A minibinder against bacterial ribosomal RNA small subunit methyltransferase D

A tryptophan, flanked by a proline and followed closely by a leucine and an aspartate, marked the site on ribosomal RNA small subunit methyltransferase D addressed by this 65-residue minibinder. All structures and outcomes described here were computed, and none was checked by experiment.

Target sequence: MRITGGQWAGRTLTVPPGLGVRPTLDKVRQAIFNSLGPWILDCTVLELFAGSGALSLECLSRGAASAVCVEKSSKHASYIRRNTKALETNIEICVQCALRSVKQLAEVNRTFDFICADPPYGDKTSPGKRSESWAQKLLDEPAVADILNPEGRLLIGHTKRDAVEITPPWVEHKTLKHGDTWIRILIVNA

Starting binder sequence: QLNEYEVSVILLEKLVAEIKKGMSRDDAIKMGQRFFKENGIDADPALIRMLVRRAFKKAGRELAQ

This is the structural model for those sequences.
Amino acid sequence: MRITGGQWAGRTLTVPPGLGVRPTLDKVRQAIFNSLGPWILDCTVLELFAGSGALSLECLSRGAASAVCVEKSSKHASYIRRNTKALETNIEICVQCALRSVKQLAEVNRTFDFICADPPYGDKTSPGKRSESWAQKLLDEPAVADILNPEGRLLIGHTKRDAVEITPPWVEHKTLKHGDTWIRILIVNA
Amino acid sequence: QLNEYEVSVILLEKLVAEIKKGMSRDDAIKMGQRFFKENGIDADPALIRMLVRRAFKKAGRELAQ
């Protein structure tokens, strides 16, 4: 896994061994940040389901001001620490469940310009049923919108077979489609 | 010639400096509009508003509205 752009372009990230959580592909990360362009400059970033912190590190490489990574596995969080040390940078790391973290951040009125999550994929959504994926749970959680700054953006990855429903307050800004992987970039409309 | 990303980096630095001197939000928006136009870029108004918001935060000034 490599950082695809910015000051650390080409640097290799250390990732946890095994096939646990699927990391966001270098090609998909490249497409995300090409779409964001200069909008990432000086952003405050929150990454949920952070894994190795690849999305956050890409943000910092491309000029984001700061990043917070939430990852419930202390083992996976140790790879974030290794990567930040190797790059001589800092990320605030919270070893905690994503939903608990966003509620706590809302309680203390802490907000971010960019919130990103590439959670574990949900099952194919049955016809006529609502998605039960982590992607849908994040969208349904009011605290997520509450911790987003005005004109901020939420990025959520999910499979095309997960019928994620975009409901108020969320409005689609852009969707990137790479095979079975969909990346939704959402905003809060007034 | 400078692309949109390069122009945005330079503009952000210039905005922070002017905002520290007391520039208003409306004047910062106008400055951003002129700077992109002078560099031949038709920037999304949302990008300009975002850069101004971040420049105010970096300069240590609160936006009133």

From the binder's first helix, Tyr5, Ser8 and Val9 lay against target Pro38 and Leu41. From its third, Leu47 met target Pro38 and Met50 met Trp39, while Arg49, Arg54 and Lys58 formed salt bridges with target Glu151, Asp113 and Asp42, respectively. Edited positions below are the binder's, and the residues they contact are the target's. The starting design served as the first lead.

Aspartate in place of Tyr5, proline in place of Arg49 and glutamate in place of Lys58 together made a predicted affinity-neutral change. Tyr5 had packed against Pro38 and Leu41 and hydrogen-bonded to the Arg62 backbone. Those contacts disappeared, as did the salt bridges from positions 49 and 58, while Pro49 settled against Trp39. The binder adopted a different pose, which may have offset the losses. The edits were not kept.

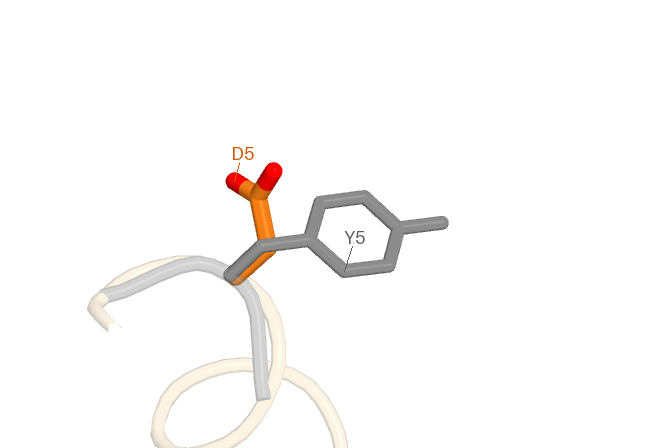
Aspartate in place of Tyr5, with the old binder superposed on the new pose and no target residue near enough to draw; close-ups show old side chains gray, new ones orange and target residues blue. These views use one predicted model apiece and draw its polar contacts as dashes; the text counts only contacts that most of the models share.

With lysine in place of Glu4, phenylalanine in place of Leu12 and alanine in place of Arg54, the modelled bond was far weaker than in the current lead. No reliable pose emerged. Glu4 had rested on Pro38, and Leu12 had grazed Asp42. Besides pairing with Asp113, Arg54 had hydrogen-bonded to the backbone of Trp39 and Leu41, which alanine's methyl group cannot do, although the edits' effects could not be separated.

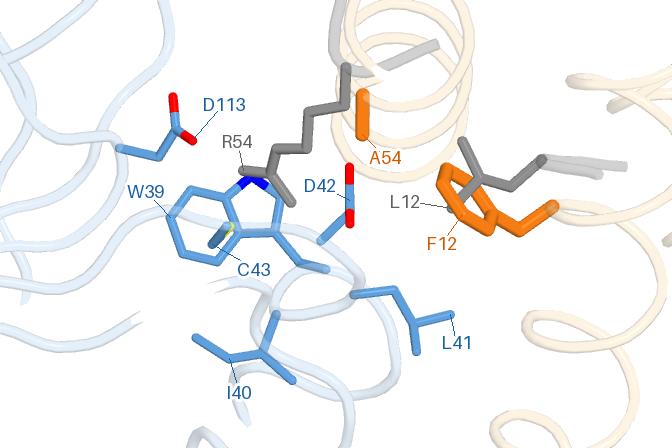
Alanine in place of Arg54 and phenylalanine in place of Leu12, with target Trp39 through Cys43 and Asp113.

Predicted affinity with tyrosine in place of Ala46, histidine in place of Arg53 and glutamate in place of Arg54 stood far below that of the current lead. Ala46 had brushed Glu151 and Arg53 had lain against Pro150, but the variant could not be placed with confidence. An acid at position 54 would face Asp42 and Asp113, making repulsion one plausible contributor.

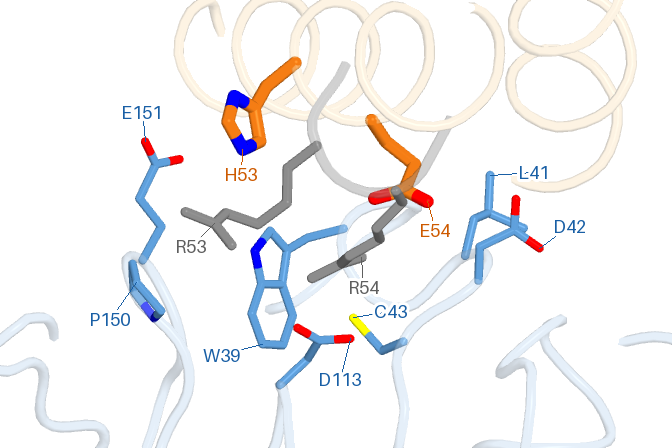
Glutamate in place of Arg54 and histidine in place of Arg53, with target Trp39, Asp42, Asp113, Pro150 and Glu151.

With valine in place of Leu12, isoleucine in place of Arg49 and asparagine in place of Lys58, computed binding weakened sharply. The pose became uncertain. The edits removed the charges that had paired with Glu151 and Asp42, but the first variant had tolerated losing both salt bridges, so this was at most a partial explanation.

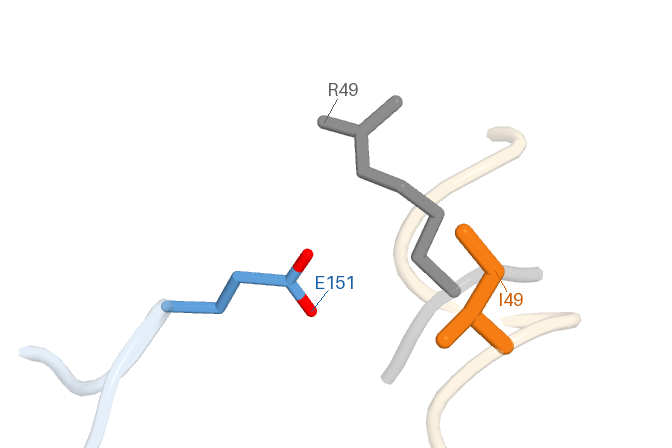
Isoleucine in place of Arg49, with target Glu151.

Leucine in place of Ser8, alone, was predicted to be strongly affinity-reducing. The small serine had fitted against Pro38, and with leucine no dependable pose was found. The larger, branched side chain probably lacked room there.

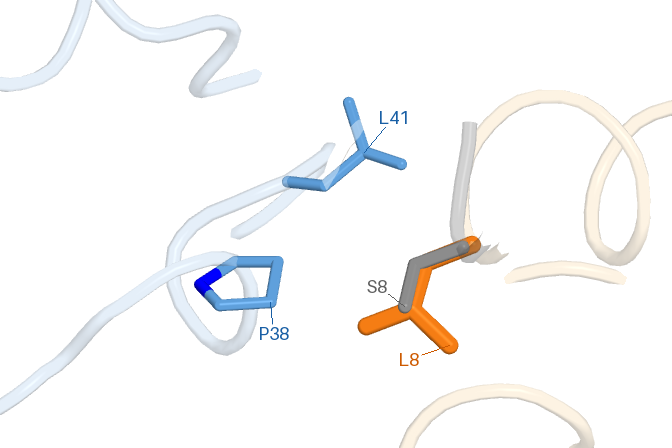
Leucine in place of Ser8, with target Pro38 and Leu41.

With only tyrosine in place of Arg54, the predicted bond was much weaker than in the current lead. The model no longer settled on a pose. Arginine's flexible chain and charged tip had reached the backbone of Trp39 and Leu41, packed against Asp42 and Cys43, and paired with Asp113. A rigid, neutral ring presumably could not reproduce that arrangement.

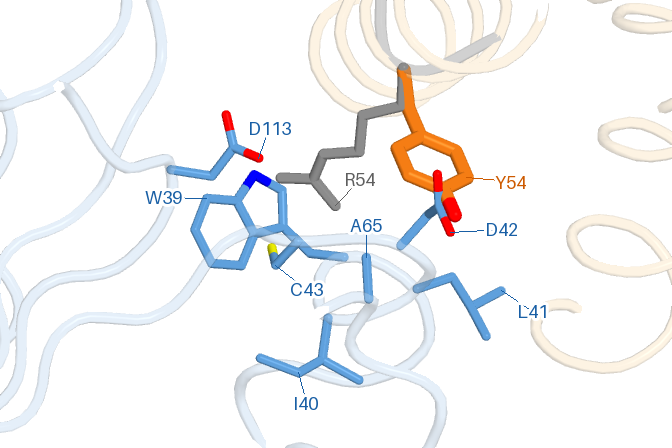
Tyrosine in place of Arg54, superposed on the earlier pose, with target Trp39 through Cys43, Ala65 and Asp113.

Modelled affinity with arginine in place of Lys57 stood far above that of the current lead. The lysine had only skimmed Thr44, whereas arginine hydrogen-bonded to the Asp42 backbone and formed salt bridges with Asp42 and Asp113. Since the charge was unchanged, the gain likely came from the guanidinium group's reach and its ability to donate hydrogen bonds in several directions. This variant became the current lead.

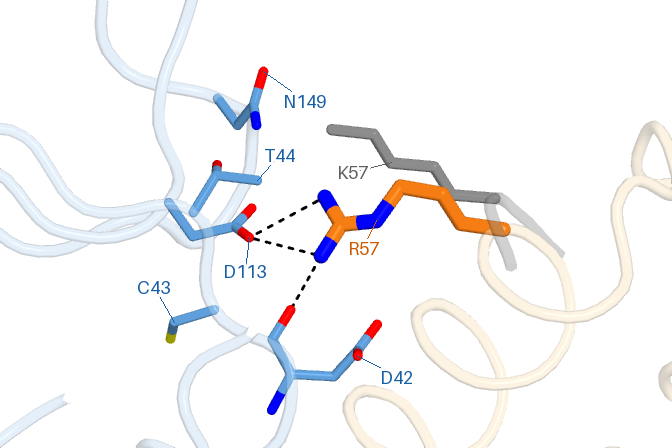
Arginine in place of Lys57, with target Asp42, Cys43, Thr44, Asp113 and Asn149.

With alanine in place of Val9, predicted binding held about steady. Alanine still packed against Leu41, suggesting that a methyl group sufficed. Elsewhere, binder Tyr5 gained packing against target Arg62, and binder Arg54 drew away from Cys43. The lead was unchanged.

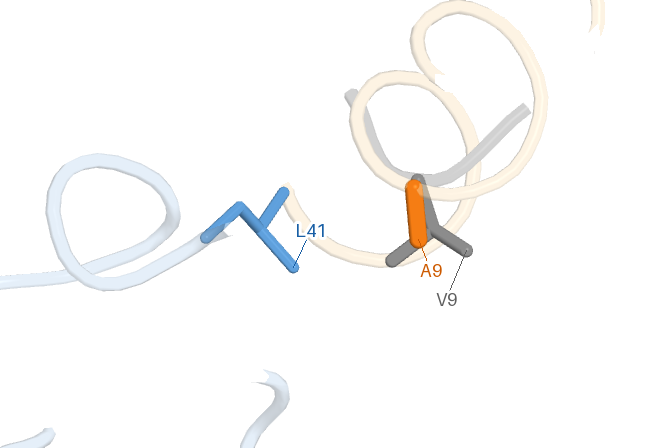
Alanine in place of Val9, with target Leu41.

Methionine in place of Tyr5, phenylalanine in place of Leu51 and tyrosine in place of Arg54 were computed to be strongly affinity-reducing together. No trustworthy pose remained. Methionine lacked the hydroxyl available to Tyr5 for hydrogen bonding, and phenylalanine added bulk where Leu51 had lightly touched Leu41. Tyr54 had already been damaging alone and may have been enough to explain the loss.

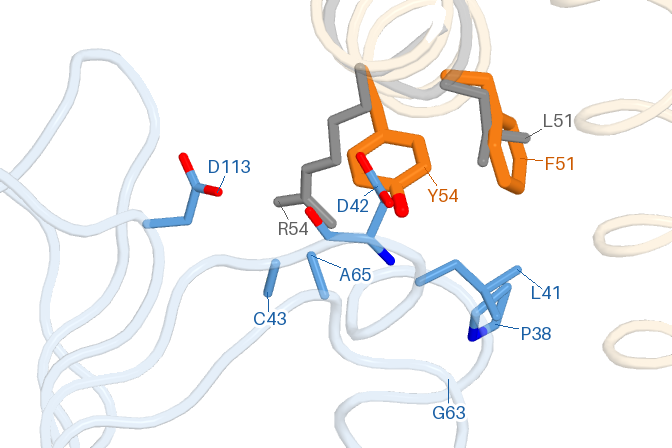
Tyrosine in place of Arg54 and phenylalanine in place of Leu51, superposed on the earlier pose, with target Pro38, Leu41, Asp42, Cys43 and Asp113.

With alanine in place of Val16, the modelled bond was about as strong as in the current lead. Neither side chain made lasting contact with the target, and binder Glu4 left Pro38 at no evident cost. The edit was not retained.

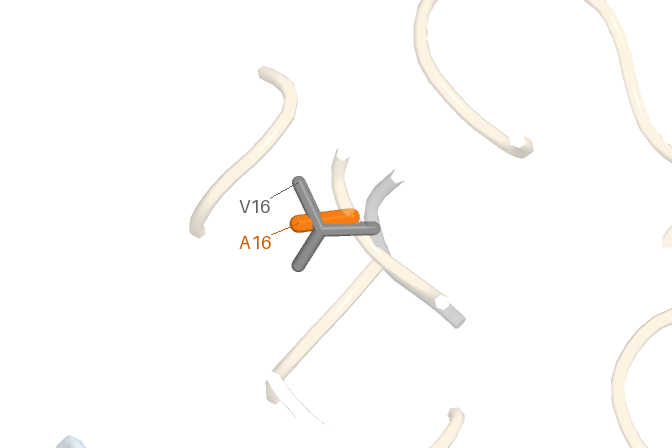
Alanine in place of Val16, with no target residue near enough to draw.

Predicted affinity with asparagine in place of Tyr5 stood below that of the current lead. Asparagine only grazed Gly37 and Pro38, giving up the packing on Pro38 and Leu41 and the hydrogen bond to the Arg62 backbone. Tyrosine's ring and reach thus appeared useful in this pose; the earlier Asp5 had been tolerated alongside other edits and in a different pose.

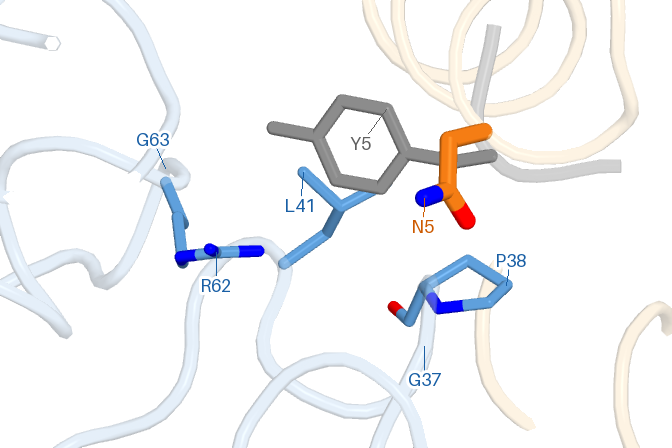
Asparagine in place of Tyr5, with target Gly37, Pro38, Leu41, Arg62 and Gly63.

With aspartate in place of Glu6, alanine in place of Val9 and alanine in place of Gly60, computed binding improved. Positions 6 and 60 had no persistent target contact before or after, and Ala9 stayed against Leu41. Binder Arg61 gained a salt bridge with Asp42, while binder Glu4 and Arg54 lost their packing on Pro38 and Cys43, respectively. Alanine favors helices more than glycine does and may have steadied the turn bearing Arg61, but only Ala9 had been tried alone, with little effect. All three edits were carried into the new lead.

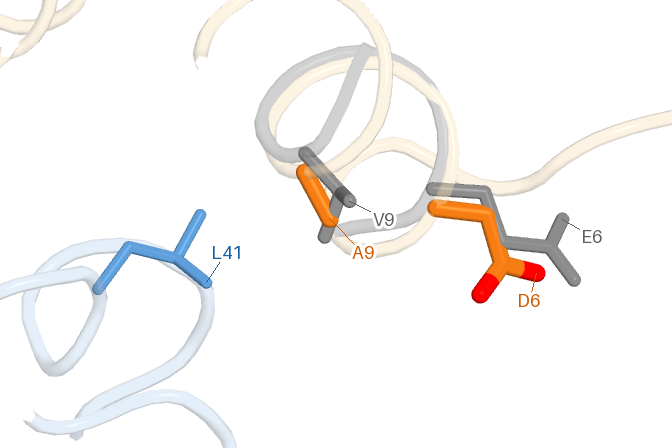
Alanine in place of Val9 and aspartate in place of Glu6, with target Leu41.

Tyrosine in place of Lys58 was a strongly affinity-reducing change in the model. In the current lead, the lysine packed against Asp42, which tyrosine scarcely reached. Losing both that packing and a positive charge near the acid may have mattered in this pose, though the first variant had tolerated Glu58 in another.

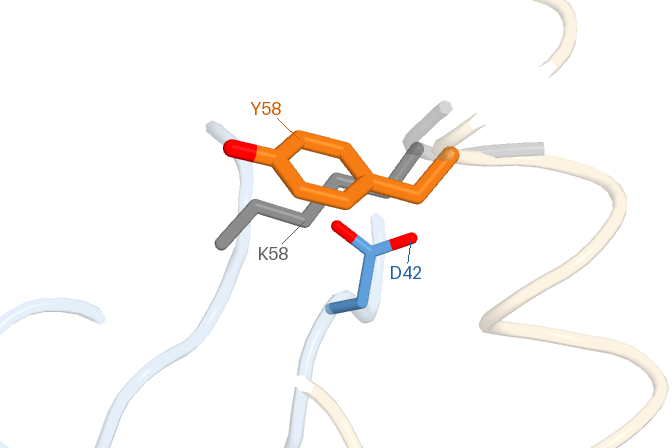
Tyrosine in place of Lys58, with target Asp42.

With isoleucine in place of Ala9, isoleucine in place of Leu51 and lysine in place of Arg57, the predicted bond was far weaker than in the current lead. Ile9 still met Leu41, Ile51 lost its light contact with that residue, and binder Tyr5 gained contact with Gly37. Lys57 kept the salt bridge with Asp113 but lost the hydrogen bond and salt bridge to Asp42. This agreed with the earlier preference for arginine, although the isoleucines may have contributed.

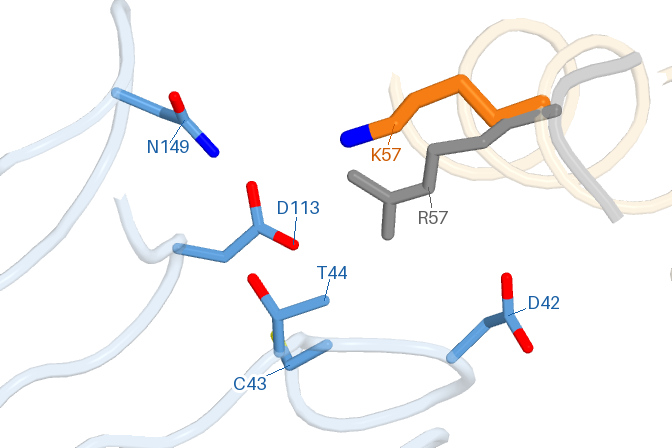
Lysine in place of Arg57, with target Asp42, Cys43, Thr44, Asp113 and Asn149.

Computed affinity with phenylalanine in place of Arg54, aspartate in place of Lys58 and histidine in place of Arg61 stood far below that of the current lead. Phe54 packed against Asp42, Cys43 and Asp113 but lost the backbone hydrogen bonds. Asp58 put a like charge beside Asp42, and His61 abandoned the salt bridge to it. Binder Ala9 also left Leu41. New packing by binder Glu4, Leu12 and Leu47 apparently could not compensate.

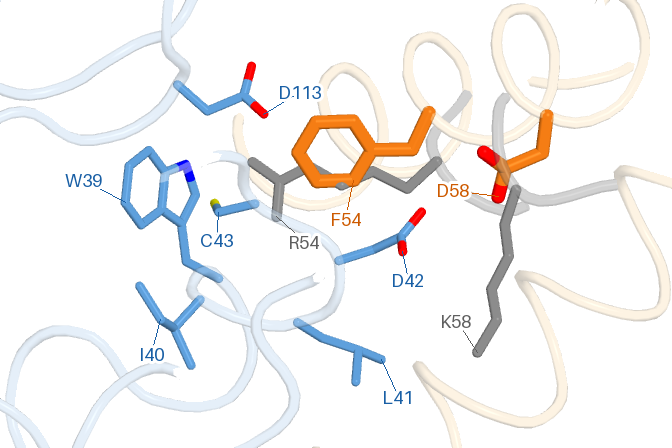
Phenylalanine in place of Arg54 and aspartate in place of Lys58, with target Trp39 through Cys43 and Asp113.

With leucine in place of Arg54, predicted binding weakened greatly. Leucine made only glancing contact with Pro38, Trp39 and Leu41, losing the backbone hydrogen bonds and the packing on Asp42. Arg54 no longer paired with Asp113 in this lead, so its value probably lay substantially in those hydrogen bonds.

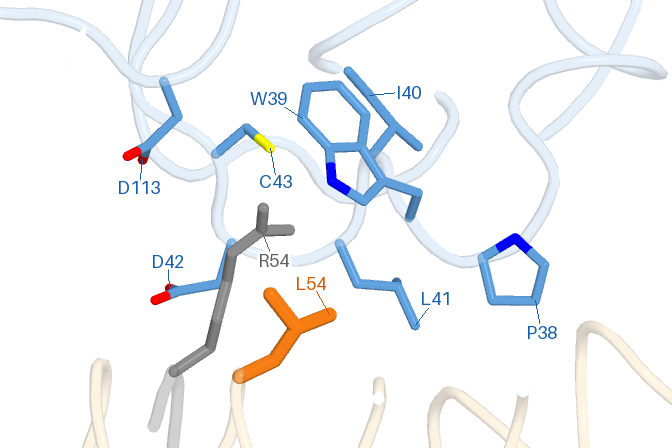
Leucine in place of Arg54, with target Pro38 through Cys43 and Asp113.

The best design overall carried aspartate in place of Glu6, alanine in place of Val9, arginine in place of Lys57 and alanine in place of Gly60. Its interface was modelled with confidence, and its predicted binding was far better than that of the starting design.

Final binder sequence: QLNEYDVSAILLEKLVAEIKKGMSRDDAIKMGQRFFKENGIDADPALIRMLVRRAFRKAARELAQ

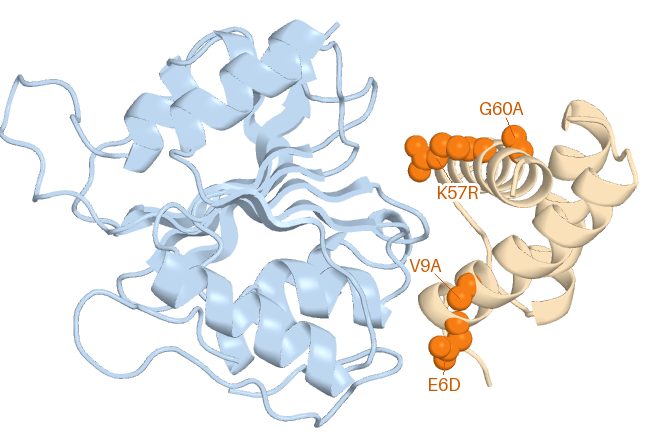
The final complex, with the target pale blue, the binder pale orange and side chains that differ from the start as orange spheres.

The predictions favored a basic third helix facing the target's acidic patch: Arg54 to hydrogen-bond to the backbone of target Trp39 and Leu41, Arg57 to bridge Asp42 and Asp113, and Lys58 and Arg61 beside Asp42. Against target Pro38 and Leu41, they favored tyrosine at binder position 5, a small residue at 8, and alanine or valine at 9. Hydrophobic binder Leu47 and Met50, never varied, covered Pro38 and Trp39. They disfavored every tested replacement of Arg54, lysine at 57, leucine at 8, tyrosine at 58 and asparagine at 5.